Mutations in a minibinder against a YbaK domain protein

The target is a YbaK/aminoacyl-tRNA synthetase-associated domain-containing protein from Actinomycetes.

Target sequence: MTTPPDAVLGTLSAIPALSRTDLLAEPVAAALASDALEAFVAPIDPGLADTDAFCAHYGVPLDASANAVVVRGVRGDTERFAVCMTLATRRLDVNGAIRKRLDARKASFAPLEEAVTRTGMEYGGITPIGRPADWPIWIDAAVAERPWLCIGSGIRGSKLFVPTATLLSVPGAERVDGLAREIAHEAVEN

Starting binder sequence: GVQEFIEILKSLLAEFKKEDDEKQEEIYEEFEYELGNSEGDLNDELDEVIEEFLDAYQDSFFGRN

Folding the sequences together gives this model.
Amino acid sequence: MTTPPDAVLGTLSAIPALSRTDLLAEPVAAALASDALEAFVAPIDPGLADTDAFCAHYGVPLDASANAVVVRGVRGDTERFAVCMTLATRRLDVNGAIRKRLDARKASFAPLEEAVTRTGMEYGGITPIGRPADWPIWIDAAVAERPWLCIGSGIRGSKLFVPTATLLSVPGAERVDGLAREIAHEAVEN
Amino acid sequence: GVQEFIEILKSLLAEFKKEDDEKQEEIYEEFEYELGNSEGDLNDELDEVIEEFLDAYQDSFFGRN
């Protein structure tokens, strides 16, 4: 079993996730076991679970930290959900590519309470592993091109580290080109 | 109709852009409610407002919380 690189871990120490299921939301632990997925978990300060604070404090690169965002699409009486993976530095194309892929007339980010309720995961810990099995996982190209990812664990008190190939192997997961774009107003100029 | 709906969403977006974190979440919840209950025909103007709102929400909340 290959361990996460030090450059991805920053100052964290991660161990096989199933050796510490108390650090995982219940549906996450169940999915890791059922699908035999390679994942490592590191405990963190739950007050630092949000990506910018987390990366700044622990030294995990922003471009290795992927956010899982639940998108809800509606058409008439039909409601569909997808877990969309993007870097914090990019914008999901919710009303374009994602809405069309959902076959929806209207799409938006699922409200926080609905996302928490539907996934059995905590705010700030939402993750694709352990999501409802009929929800596809759509992975932006920038995420899919990383060798290792830091993602949520389903709780605010820890993070998962996974080989990107492991995430792509989850049933219902696929790389989707054009899922996200660069944030236009990012402060990179003087 | 659809024009009234567009005006409601434009008003919520304008409020969203003026406010800070806690009020922004409340305004987003209202946007979700209006979007989920709308039955009117879609058009380019409505799509633009929806897209602008979703972009503004992402800009406010990605990497901040």
């Amino acid at each position: 079993m290959t361990t996460p690189p030090d450059a991805v871990l920053g100052t964290l120490s991660a161990i096989p996730a199933l050796s510490r299921t108390d650090l995982l939301a219940e549906p996450v632990a169940a999915a890791l076991a059922s699908d035999a997925l390679e994942a490592f978990v590191a405990p963190i300060d739950p007050g630092l679970a949000d990506t910018d604070a987390f990366c700044a404090h622990y030294g995990v690169p922003l471009d290795a930290s992927a956010n899982a965002v639940v998108v809800r699409g509606v058409r008439g009486d039909t409601e569909r959900f997808a877990v969309c993976m993007t870097l914090a530095t990019r914008r999901l194309d919710v009303n374009g590519a994602i809405r069309k892929r959902l076959d929806a007339r209207k799409a938006s980010f699922a409200p926080l309470e609905e996302a928490v309720t539907r996934t059995g995961m905590e705010y700030g810990g939402i993750t694709p592993i352990g999501r409802p099995a009929d929800w596809p996982i759509w992975i932006d190209a920038a995420v899919a091109e990383r060798p290792w990812l830091c993602i949520g664990s389903g709780i605010r008190g820890s993070k998962l580290f996974v080989p990107t190939a492991t995430l792509l192997s989850v049933p219902g997961a696929e790389r989707v080109d054009g899922l996200a774009r660069e944030i236009a107003h990012e402060a990179v100029e003087n | 109709g659809v024009q009234e709906f567009i005006e409601i969403l434009k008003s919520l977006l304008a409020e969203f852009k003026k406010e800070d974190d806690e009020k922004q979440e409340e305004i987003y919840e209202e946007f979700e409610y209006e979007l989920g209950n709308s039955e009117g025909d879609l058009n380019d103007e409505l799509d633009e407002v929806i897209e602008e709102f979703l972009d503004a929400y992402q800009d406010s909340f990605f990497g901040r919380n």

All structures and effects on binding described here come from computation, and none has been measured.

1. What does Y28→I + N65→H do to the starting binder, the first template? Result: Predicted binding is greatly reduced. In the template, Y28 lies against target F109 and hydrogen-bonds to its backbone, while the terminal N65 touches target D50. The variant cannot be placed reliably. Isoleucine lacks tyrosine's ring and hydroxyl, a plausible cause, but the two mutations are not tested separately.

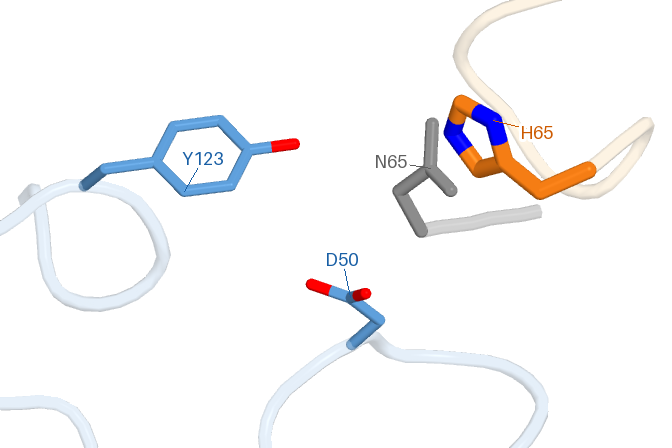
N65→H near target D50 and Y123, with the variant laid onto the template's pose, the old side chain in gray, the new in orange and target residues in blue. These views use one predicted model apiece and draw its polar contacts as dashes; the text follows the consensus of the predictions, so the two can differ.

2. Does R64→K, in the binder's tail, make a difference? Result: Predicted binding is essentially unchanged, and the template stays. Arginine only grazes target D52, and lysine only grazes target D50, Y123 and G124. New links from binder E51 to target R181 and binder G63 to target T51 bring no net benefit.

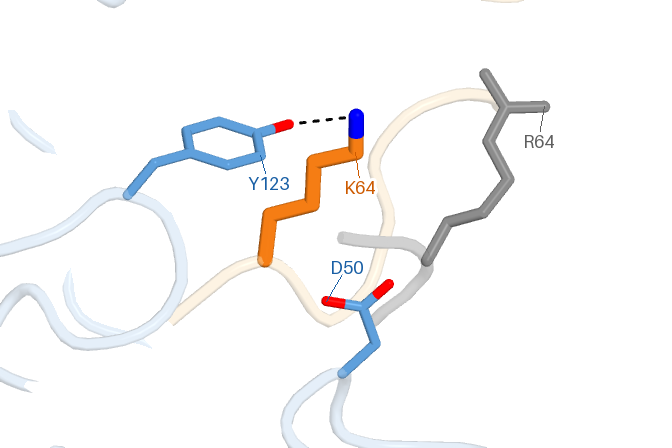
R64→K near target D50 and Y123, with the old binder laid onto the new pose.

3. How does Q58→V in helix 3 fare? Result: The modelled interface deteriorates sharply. Glutamine rests against target R91, L92 and F109 and hydrogen-bonds to the L92 backbone. With valine, no dependable binding arrangement emerges, perhaps because it has neither the reach nor the amide for that bond.

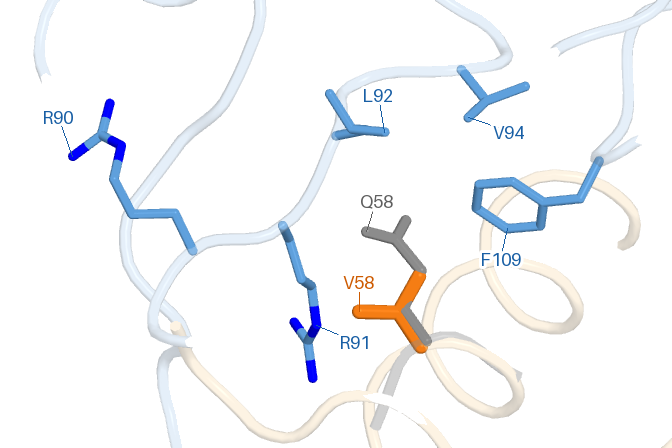
Q58→V, laid onto the template's pose, with target R90, R91, L92, V94 and F109.

4. What follows from S38→K, in the loop between helices 2 and 3? Result: The mutation is predicted to be harmless, though it is not kept. Serine's side-chain hydrogen bond to target K106 goes, the backbone bond remains, and binder E51 gains a salt bridge to target R181. The serine hydroxyl appears dispensable.

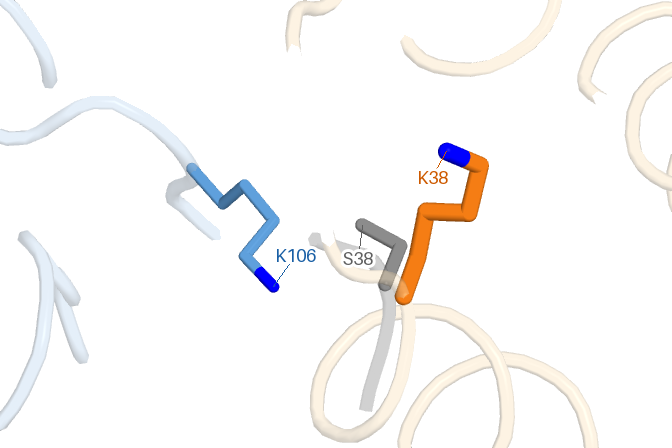
S38→K beside target K106.

5. What happens with L54→R in helix 3? Result: Predicted binding is severely reduced. Leucine nestles among target V94, N95, S108 and F109, whereas the variant finds no convincing fit. A long, charged side chain probably suits this partly nonpolar patch poorly.

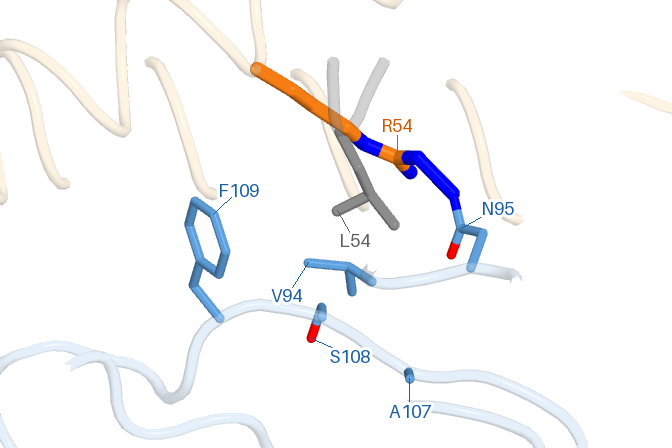
L54→R with target V94, N95, A107, S108 and F109.

6. What is the effect of D21→K in helix 2? Result: Predicted binding is improved, and this variant becomes the template. Neither residue makes lasting contact with the target, although binder R64 now settles against target L62. The charge reversal may act indirectly, but the contacts do not show how.

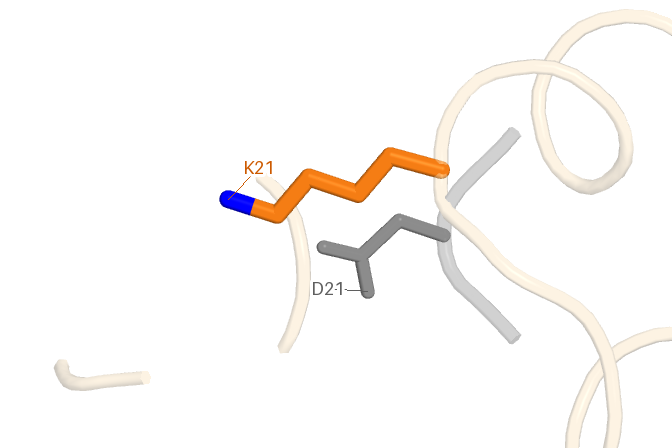
D21→K, with no target residue near enough to draw.

7. Does N37→Y, at the end of helix 2, matter? Result: It is predicted to be harmful. Asparagine has no stable target partner, and tyrosine merely brushes target K106, while binder R64 loses its contact with target L62. The ring seems to offer little to offset that loss.

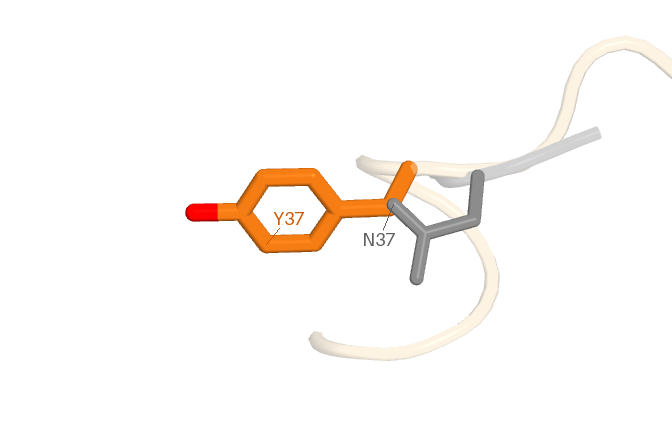
N37→Y, with no target residue within drawing range.

8. What comes of E32→D + G40→E? Result: The modelled interface improves, and both mutations enter the template. In helix 2, the shorter D32 keeps the salt bridge to target R72 and the hydrogen bond to target S108, and adds contact with target P111. In the loop, G40 only skims target R105, whereas the E40 backbone hydrogen-bonds to target K106. Binder E25 also gains a bond to the backbone of target L112. Neither mutation can be credited alone.

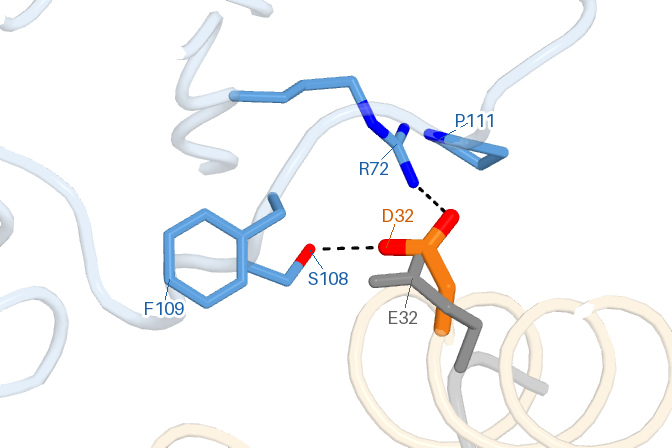
E32→D with target R72, S108, F109 and P111.

9. How does I50→Q + L54→T in helix 3 compare with the template? Result: Predicted binding is strongly reduced. I50 leans on target N95, which Q50 hardly reaches. T54 hydrogen-bonds to N95 and still meets target F109, but gives up leucine's contacts with target V94 and S108. Among other shifts, binder E40 and L42 let go of target K106. Lost nonpolar packing is a likely cause, though each mutation's share is unknown.

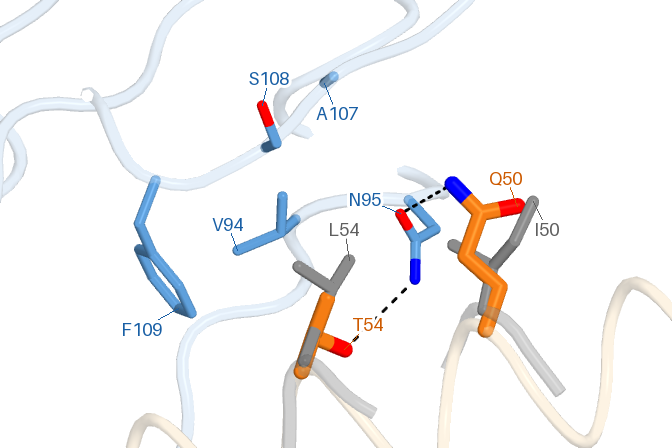
I50→Q + L54→T with target V94, N95, A107, S108 and F109.

10. What about E25→Y + D32→T in helix 2? Result: The pair is predicted to be harmful. Y25 preserves glutamate's packing and hydrogen bond with target L112. T32 loses the links to target R72 and P111 and retains only a faint touch on target S108. This points to the missing carboxylate at position 32, without isolating it.

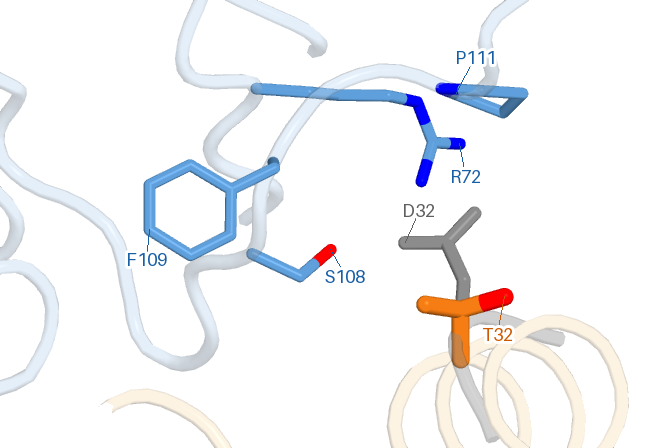
D32→T with target R72, S108, F109 and P111.

11. What does Q58→M do? Result: The modelled interface deteriorates. Methionine still reaches target F109 but loses target R91 and L92, including the backbone hydrogen bond. Binder E25, L42 and D47 also lose contacts, while F61 gains one. Taken with the valine variant, this suggests that length helps at position 58 but cannot replace the amide.

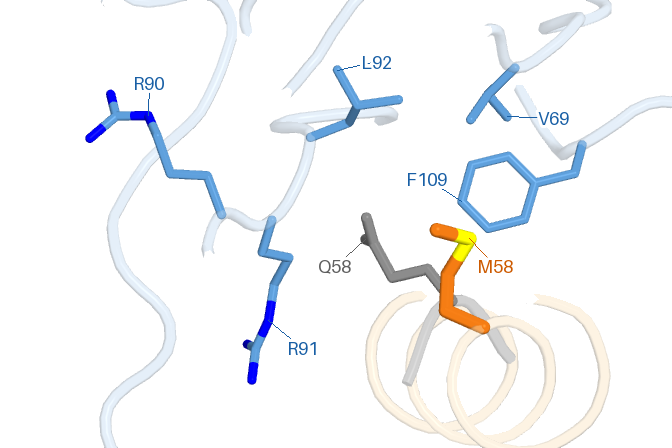
Q58→M with target V69, R90, R91, L92 and F109.

12. How does G36→L in helix 2 turn out? Result: It is predicted to be helpful and joins the template. Glycine scarcely meets target V74, whereas leucine fits against target R72, V74, K106 and A107. Binder E51 also gains a hydrogen bond to target N95. Leucine probably fills a vacant space lined by small nonpolar groups and the carbon stems of the basic residues, and it may steady the helix too.

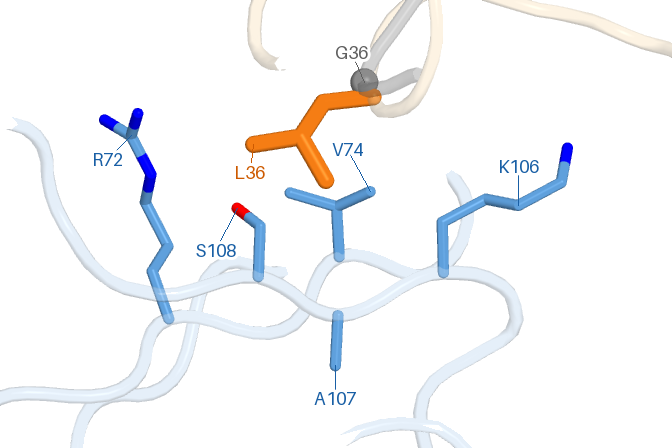
G36→L with target R72, V74, K106, A107 and S108.

13. What is the outcome of Y57→R in helix 3? Result: Predicted binding is greatly reduced. Both side chains touch target F109. Binder E51 trades target N95 for R181, and binder K21 and F61 gain contacts. These shifts do not clearly explain the drop, though an aromatic ring may be the better partner for F109.

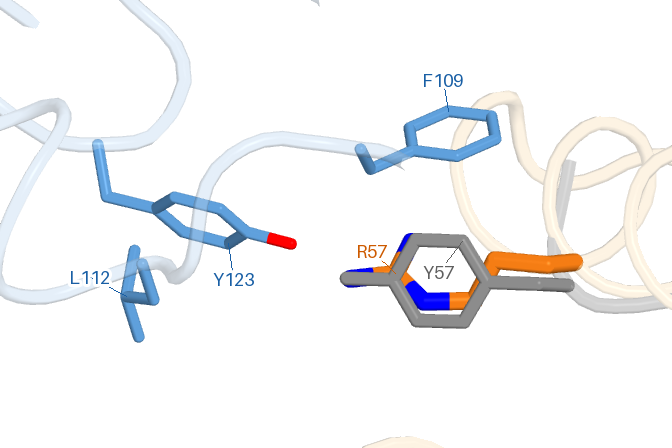
Y57→R with target F109, L112 and Y123.

14. How does the interface respond to S38→D in the loop? Result: The modelled interface deteriorates markedly. Aspartate keeps the backbone bond to target K106, adds another to target R105 and forms a salt bridge with K106. Elsewhere, binder E51 loses its hydrogen bond to target N95, and binder R64 leaves target L62. Since lysine was tolerated on an earlier template, extra negative charge may strain this already acidic loop, but the local contacts do not account for the loss.

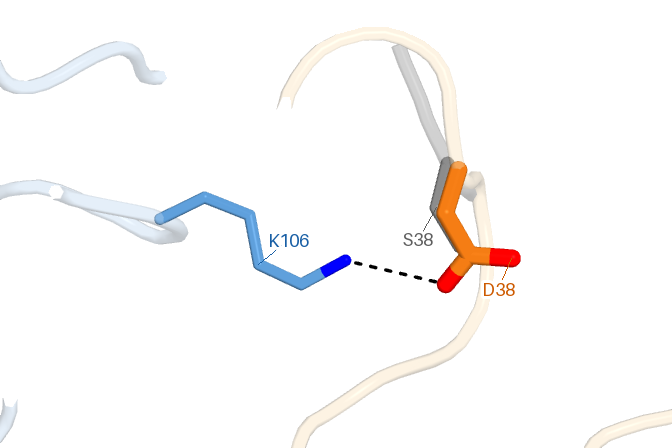
S38→D beside target K106.

15. What does D59→F in helix 3 bring? Result: It is predicted to be very harmful. The salt bridge with target R91 gives way to simple packing, and binder D47, I50 and E51 lose contacts with target N95, despite new polar links elsewhere. A ring seems a poor substitute for the charge pairing.

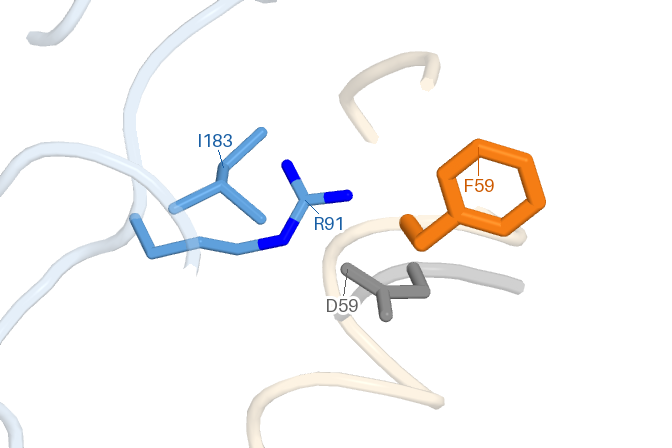
D59→F with target R91 and I183.

The best variant overall carries D21→K + E32→D + G36→L + G40→E. Its interface is modelled with confidence, and its predicted binding is greatly improved over the start.

Final sequence: GVQEFIEILKSLLAEFKKEDKEKQEEIYEEFDYELLNSEEDLNDELDEVIEEFLDAYQDSFFGRN

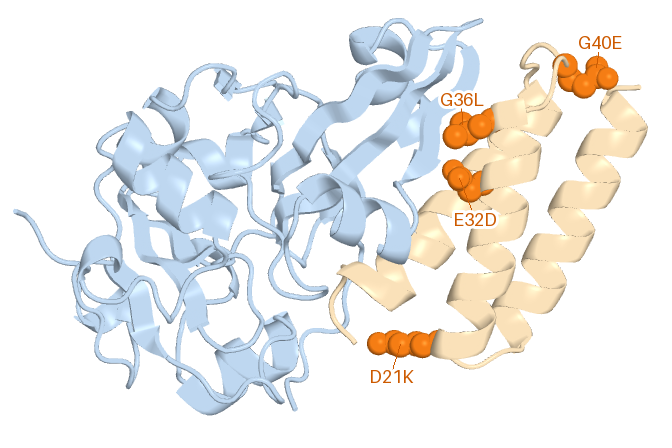
The whole final complex, with the target in pale blue, the binder in pale orange and the side chains that differ from the start as orange spheres.

What does this target want from a binder? The predictions favor nonpolar and aromatic side chains around target F109: leucine at binder position 54, tyrosine at 57 and, less certainly, tyrosine at 28. They also favor leucine at 36, beside target V74, and glutamine at 58, bonded to the backbone of target L92. Around this core, acidic residues at binder positions 32 and 59 pair with target R72 and R91, while the loop from 38 to 40 holds target R105 and K106 through its backbone. Lysine is preferred to aspartate at binder position 21, despite having no steady contact.

The predictions argue against arginine at binder position 54 or 57, polar replacements at 50 and 54 together, and removing the amide at 58 or the acid at 59 and probably 32. Tyrosine at 37 and aspartate at 38 are also disfavored, the latter showing that an extra salt bridge need not improve predicted binding.